# Side-chain requirements for a minibinder against a *Salinibacter ruber* histidine kinase

An exposed β-strand edge offers backbone hydrogen bonds to a partner strand, but the partner's side chains must also suit the surfaces on either side. At this site on a histidine kinase from *Salinibacter ruber*, those surfaces include both nonpolar helical residues and polar, often acidic, ones.

Target sequence: MNTLNAVLNLSKLETGEMDLSLEPVDLTQEARSSARQLLQKAEERGIDLHVDTPDRPVFSQADGGAIQIILRNLISNAIKYSAKGSRVWVRAYEDDTGAAVLEVEDEGMGMDPSEVEDLFEAFRQASEGRDRTHEGTGIGLAVTKKAADAMEGTVTVETEQGVGSRFSVQLPRAEGVEPQRTTRP

Starting minibinder sequence: MPPPTKVIIVLLSPDEVLFIEIDEDGNAFAYRSSDDPDDDLDDEEFAELYPEAYRLLRRYGVRSVRFRRR

In silico complex, binder last:
Amino acid sequence: MNTLNAVLNLSKLETGEMDLSLEPVDLTQEARSSARQLLQKAEERGIDLHVDTPDRPVFSQADGGAIQIILRNLISNAIKYSAKGSRVWVRAYEDDTGAAVLEVEDEGMGMDPSEVEDLFEAFRQASEGRDRTHEGTGIGLAVTKKAADAMEGTVTVETEQGVGSRFSVQLPRAEGVEPQRTTRP
Amino acid sequence: MPPPTKVIIVLLSPDEVLFIEIDEDGNAFAYRSSDDPDDDLDDEEFAELYPEAYRLLRRYGVRSVRFRRR
């Protein structure tokens, strides 16, 4: 992913130029497709890219294009900021509340509290339109948040210095699809 | 207070986040980044508006949320 694409997508979401059409979307297929598209970039960076999805679909009421934007932003950032030889996991699953979850986890350095504050400030400035000329996680996170909001989702980041980071988007499951209890190991 | 070892960030709005910081002893403390007066939401209002954030606060046993000034 490059910063120009993130800025263009954020602008389109803000101006309504990207019409979202919410329908049942299989998040497992989207996770597999997005990881496949970024496999060569992961290999060039020495990153071991894993996809971890159940063998059954996980449906969310979503826009497939917006889901791909989210996944590309999250996976690209994980690859860019992970050390050579480390792993990145792309996951789609139902959590124990029945919600549909997209998740990208790395085993990089994580963030200390000052780096967390820097990420939030970059996110806030990107969301306000004041600093979109810099490459970084902030613009991608702003795009992710905007896309998630349009699909009634929630964005969460979990980080631990020396362990890595996990970026998650929790989305409503698709109408008429019965939730299943999570079976994640 | 010991420095946190783990941080969870929930994006509430473009200019507000909830931080849940967990120290080396496993104690959890939560902060909102906003200084906005509408931060007076009661527990039920907060849970309805931000259900995942509320779930995480309950999961980590957080009883109160502080506010940070920018």
């Amino acid at each position: 992913m490059n910063t120009l694409n993130a800025v263009l997508n954020l602008s389109k979401l803000e101006t309504g130029e990207m019409d979202l059409s919410l329908e049942p979307v299989d998040l497992t297929q989207e996770a597999r497709s997005s990881a496949r598209q970024l496999l060569q970039k992961a290999e060039e960076r020495g990153i071991d890219l894993h996809v971890d999805t159940p063998d059954r679909p996980v449906f969310s009421q979503a826009d497939g294009g917006a889901i791909q934007i989210i996944l590309r932003n999250l996976i690209s950032n994980a690859i860019k900021y992970s050390a050579k030889g480390s792993r990145v996991w792309v996951r789609a699953y139902e959590d124990d509340t029945g919600a549909a979850v997209l998740e990208v986890e790395d085993e990089g350095m994580g963030m200390d509290p000052s780096e967390v504050e820097d990420l939030f400030e970059a996110f806030r400035q990107a969301s306000e339109g004041r600093d979109r000329t810099h490459e970084g996680t902030g613009i991608g996170l702003a795009v992710t948040k905007k896309a998630a909001d349009a699909m009634e989702g929630t964005v969460t980041v979990e980080t631990e210095q020396g362990v890595g980071s996990r970026f998650s988007v929790q989305l409503p499951r698709a109408e008429g699809v019965e939730p299943q209890r999570t079976t994640r190991p | 207070m010991p420095p946190p070892t783990k941080v969870i960030i929930v994006l509430l709005s473009p200019d507000e986040v909830l931080f849940i910081e967990i120290d080396e002893d496993g104690n959890a403390f939560a902060y909102r980044s906003s200084d906005d007066p509408d931060d007076d939401l009661d527990d039920e209002e907060f849970a309805e508006l931000y259900p995942e954030a509320y779930r995480l606060l309950r999961r980590y046993g957080v009883r109160s949320v502080r506010f940070r000034r920018r």

All structures and effects described here come from computation, not from laboratory measurement. Residues numbered up to 70 belong to the binder, and those with higher numbers belong to the target. Initially, V7, I9 and L11 of the binder's first strand form backbone hydrogen bonds with target T159, V157 and V155. Each variant is built from and compared with the working design, the best obtained so far.

## The paired strand and its periphery

The first-strand substitutions V7I and I9M are together predicted to improve binding. I7 keeps the valine's contact with target V116 and adds D112 and P113, while M9 reaches beyond V116 and V157 to L119 and F120. Backbone pairing persists, so the longer side chains probably help by covering more of the adjacent helical surface. Both are carried forward.

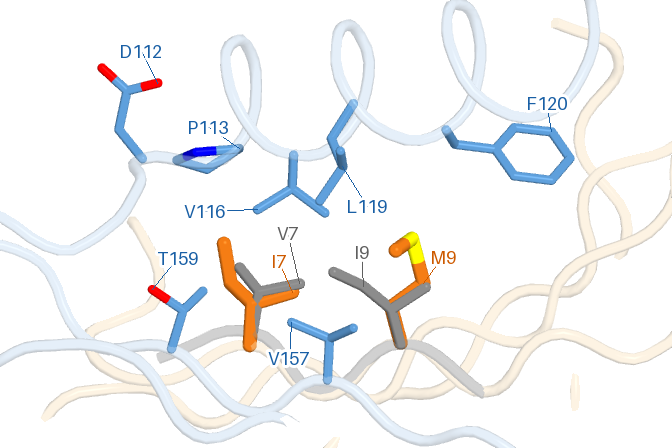
V7I and I9M are shown with old side chains in gray, new ones in orange, and target residues, including P113, V116, L119 and F120, in blue. Dashes in these pictures mark polar contacts in a single prediction; a bond that most other predictions lack is treated as absent in the text.

Predicted affinity decreases with D35E in a loop and R55G in the second helix. The salt bridge from D35 to target R124 disappears, as does the contact of R55 with T97. Glycine may also destabilize the helix. Neither substitution is kept.

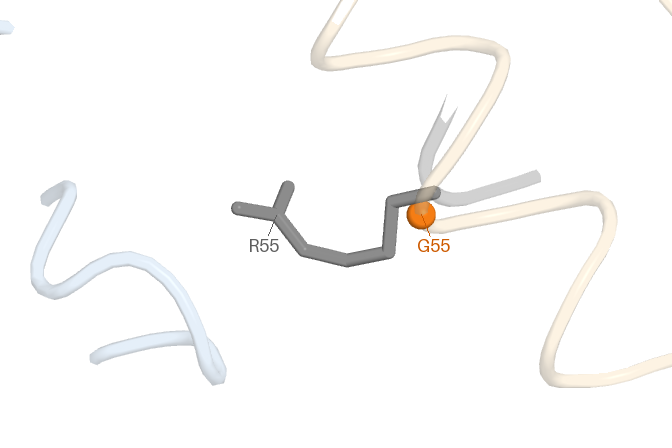
R55G is shown with the earlier binder superimposed on the new pose, with no target residue near enough to be drawn.

The loop substitution S13P with E52I in the second helix is predicted to be beneficial. I52 still lies against target T154 and Q170, giving up a hydrogen bond to Q170 but removing a negative charge near D95. P13 only grazes target K145, whose hydrogen bond shifts from the backbone of L11 to that of P14. Relief of repulsion may outweigh the loss of the M9 contact with L119 and the P14 contact with S127. Both substitutions enter the working design.

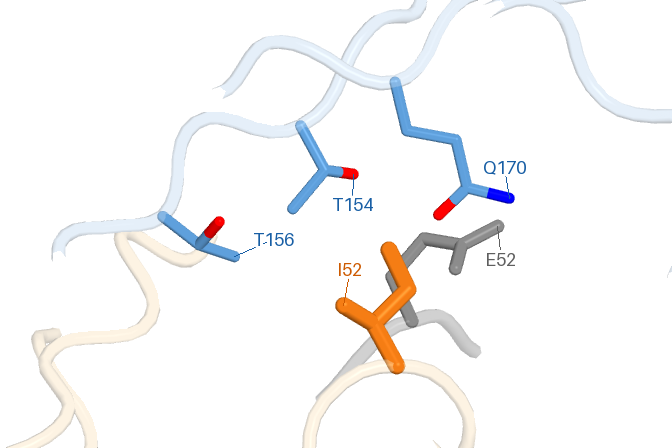
E52I is shown beside target T154, T156 and Q170.

## The sheet facing the target's helices

A variant combining M9T, F19K, E21Q and Y60F is predicted to be severely damaging. It yields no reliable model of the complex. In the working design, M9 and second-strand F19 share target V116, F19 also covers F120, E21 skims P113, and Y60 in the second helix hydrogen-bonds to E158. Placing polar groups on the nonpolar patch is a plausible cause, and the variant is dropped.

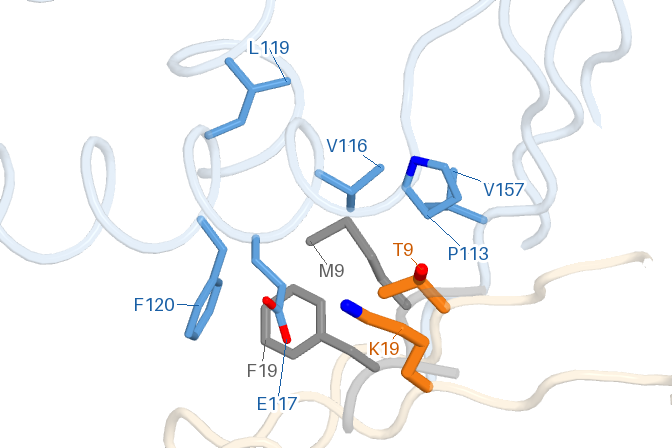
M9T and F19K are shown near target V116, F120 and V157.

M9I with the second-strand substitution V17L is predicted to impair binding. I9 meets target V116 and V157 as methionine does, L17 retains F120, and I7 gains packing with T159. These contacts do not explain the decline. The working design stands.

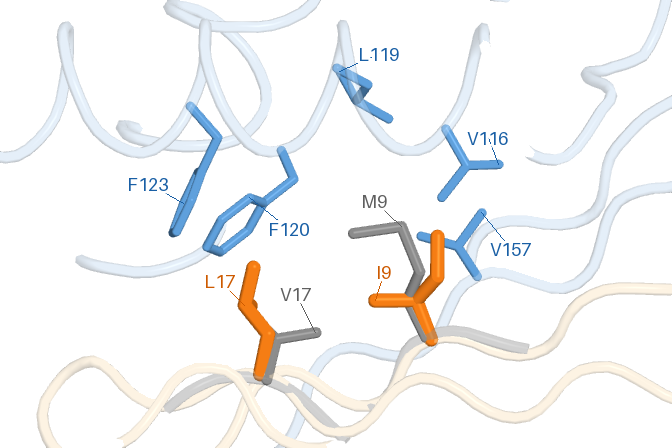
M9I and V17L are shown with target V116, F120, F123 and V157.

Predicted affinity decreases sharply with K6E and M9F. The binder can no longer be placed with confidence. K6 normally pairs with target E160, which a glutamate would be expected to repel, and a rigid phenyl ring may fit poorly where methionine meets V116 and V157. Both substitutions are discarded.

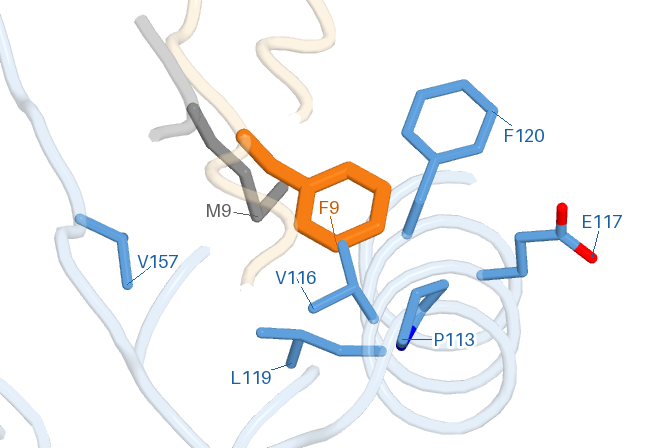
M9F is superimposed on the earlier pose near target V116, F120 and V157.

I7F and I8N are predicted to be strongly deleterious, and the binding geometry becomes uncertain. I7 ordinarily rests against target D112, P113 and V116, whereas I8 only brushes V157 and E158. Phenylalanine may crowd that site, and asparagine may weaken the strand conformation. Both isoleucines stay.

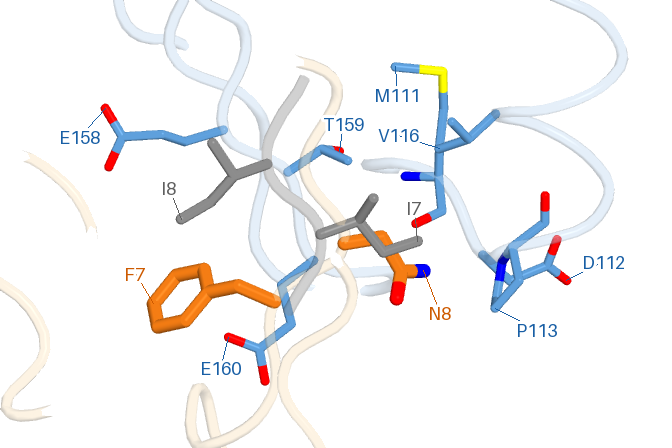
I7F and I8N are superimposed on the earlier pose beside target P113, V116, E158 and T159.

## The amino terminus and second helix

P4I, T5K, D25E and L56I are jointly predicted to be advantageous. Loop residue 4 moves from target E160 to P113, and K5 lies against E160, which threonine scarcely reaches. In the second helix, I56 keeps T156 and adds E158, which I8 now also contacts. Loop residue 25 makes no persistent contact in either form. Broader packing probably accounts for the gain, and all four substitutions are adopted.

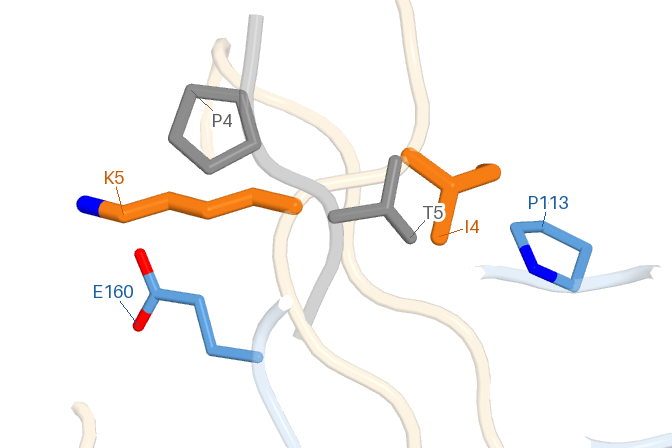
P4I and T5K are shown with target P113 and E160.

The combination of I4H, R55T, I56V and Y60F is predicted to impair binding greatly. R55, which now forms salt bridges with target D95 and D96, gives way to a threonine that merely grazes T97. V56 loses E158, and F60 touches E158 without the tyrosine's hydrogen bond. H4 shifts from P113 to E160, which K5 releases. The lost polar interactions are likely contributors, and none of the substitutions is retained.

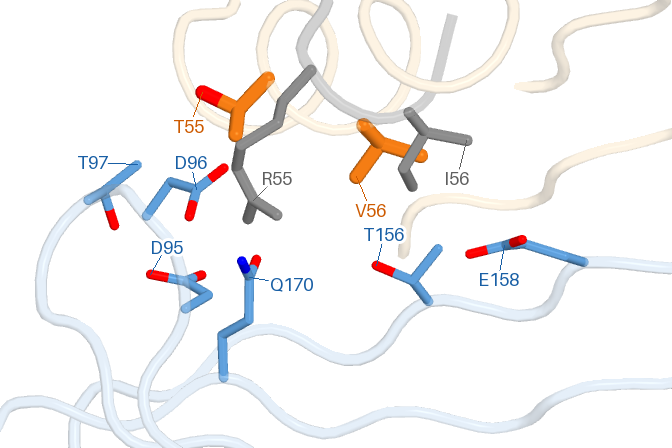
R55T and I56V are shown near target D95, D96, T156 and E158.

## The two faces of the paired strand

L11H with E21K is predicted to be highly damaging. L11 sits among target F123, L141, K145 and V155. Histidine preserves the backbone pairing and hydrogen-bonds to K145, but stops packing with the other three, suggesting that this pocket prefers a nonpolar occupant. Residue 21 loses only a marginal contact with P113. The variant is set aside.

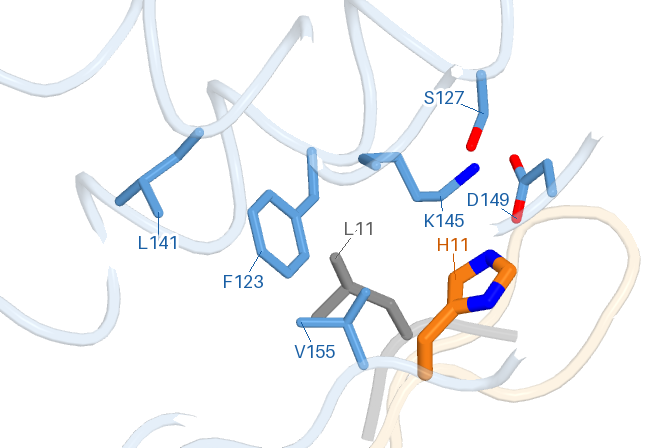
L11H is shown among target F123, L141, K145 and V155.

With K5T, M9I, V17L and S33T, predicted affinity decreases. I9 adds target F120 to its contacts and L17 keeps it, but loop residue 33 loses it. T5 hardly reaches E160, and I8 no longer packs with E158. These losses may contribute, although M9I and V17L are also unfavorable without the other two substitutions. The working design is unchanged.

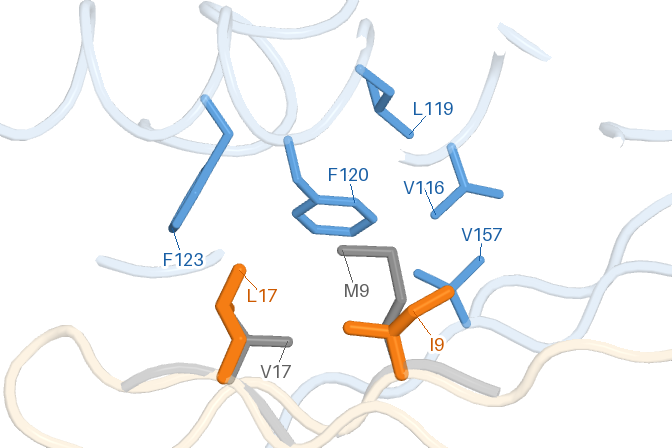
M9I and V17L are shown beside target V116, L119, F120 and V157.

V10W and Y60E together are predicted to be markedly deleterious. First-strand V10 rests on target T156, whereas the much larger tryptophan makes only glancing contacts, and I56 also loses T156. E60 replaces the hydrogen bond to E158 with a nearby like charge, and the K6 salt bridge to E160 breaks. Poor fit and repulsion probably combine, and neither substitution is kept.

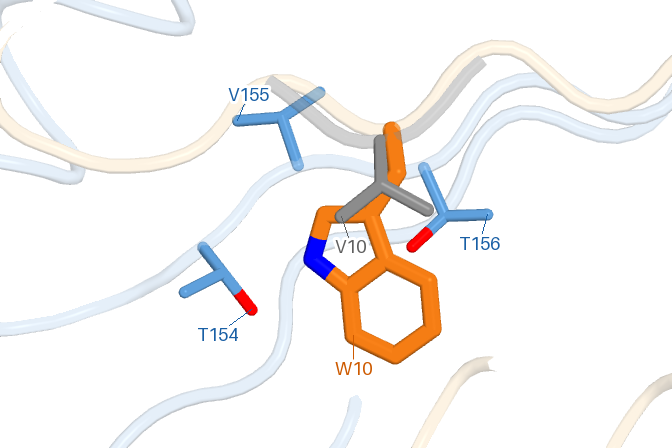
V10W is shown with target T154, V155 and T156.

K5E, I7V, M9Q and R55K cause a large decrease in predicted affinity. E5 puts a negative charge beside target E160, V7 loses D112, and Q9 loses packing with V157 despite retaining the backbone hydrogen bond. K55 pairs with D96 but not D95. Any of these changes could contribute, and all are rejected.

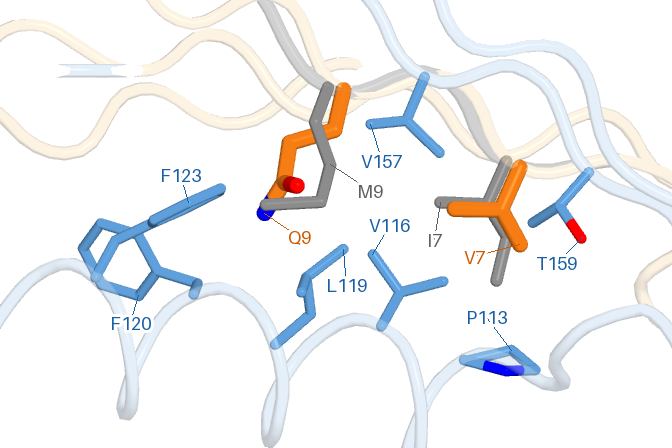
I7V and M9Q are shown near target P113, V116, V157 and T159.

The first-strand pair K6E and L12E is predicted to impair binding severely. No dependable bound arrangement emerges. L12 has only a slight contact with target K145, while K6 forms a salt bridge with E160. Both variants containing K6E fare alike, which implicates the charge reversal without isolating it. K6 and L12 remain.

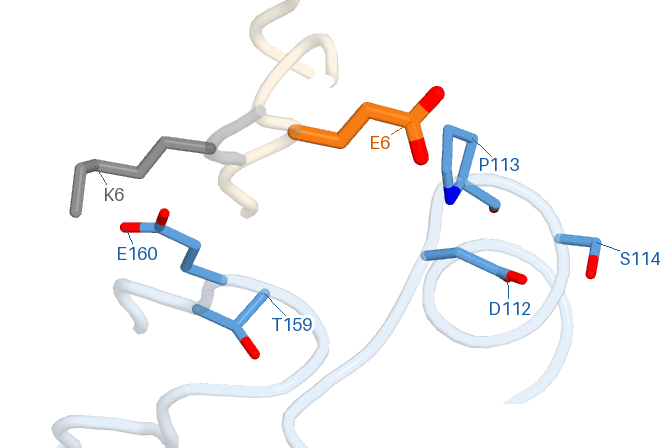
K6E is superimposed on the earlier pose near target P113, T159 and E160.

A variant with M9I, I22L, Y60E and F67Y is predicted to be deleterious. I9 retains target V116 and V157, and strand residues 22 and 67 have no lasting target contact before or after. E60 again sets an acid near E158, and residues 8, 10 and 52 lose packing along the target strand. A new salt bridge from K6 to E158 apparently fails to compensate, and the variant is not adopted.

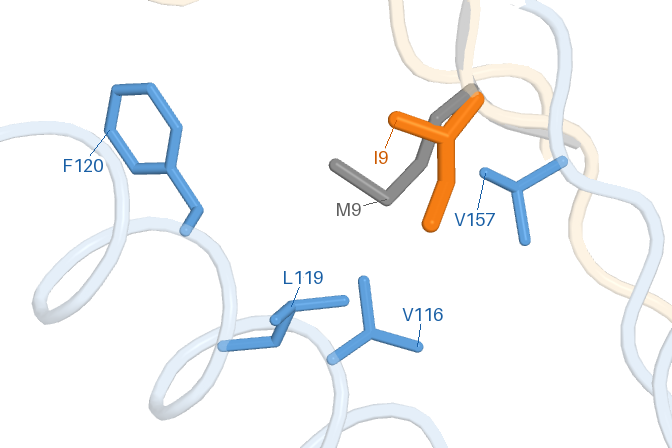
M9I is shown with target V116, L119, F120 and V157.

M9N with V17L is predicted to be strongly damaging. N9 keeps its backbone hydrogen bond but exchanges packing with target V116 and V157 for F120. L17 adds F123, while S33 loses F120. The penalty exceeds that of M9I with V17L, suggesting that a short polar side chain suits position 9 especially poorly. Neither substitution is carried forward.

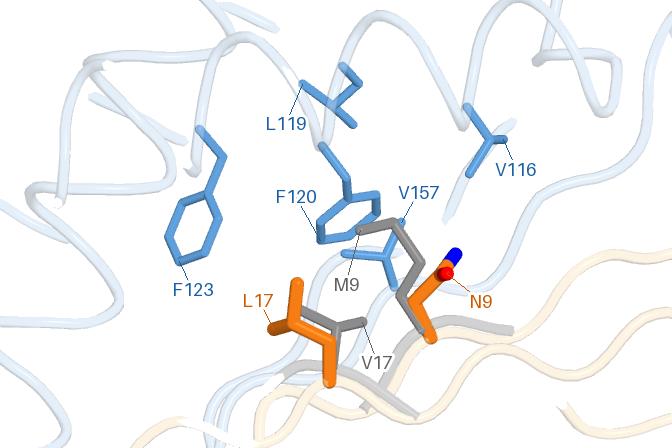
M9N and V17L are shown beside target V116, F120, F123 and V157.

## The complete interface

The best design carries P4I, T5K, V7I, I9M, S13P, D25E, E52I and L56I, and is predicted to bind far better than the starting design.

Final sequence: MPPIKKIIMVLLPPDEVLFIEIDEEGNAFAYRSSDDPDDDLDDEEFAELYPIAYRILRRYGVRSVRFRRR

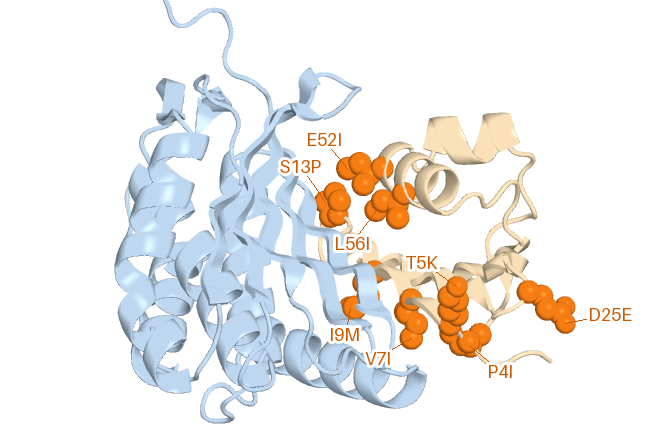
The final complex is shown with the target in pale blue, the binder in pale orange, and side chains that differ from the start as orange spheres.

The predictions favor a binder strand paired with target V155, V157 and T159 that presents nonpolar side chains to the neighboring helices: isoleucine at 7, methionine at 9 and leucine at 11. V17 and F19 extend this surface over target F120. Along the target strand, the favored residues are the compact V10, I52 and I56. The target's acids are best matched by lysines at 5 and 6 near E160, arginine at 55 near D95 and D96, and tyrosine at 60 donating a hydrogen bond to E158.

Because every variant combines substitutions, individual preferences remain inferences. With that limit, the predictions disfavor polar replacements at 9, 11 and 19, bulky aromatics at 7, 9 and 10, and acidic side chains at 5, 6 and 60.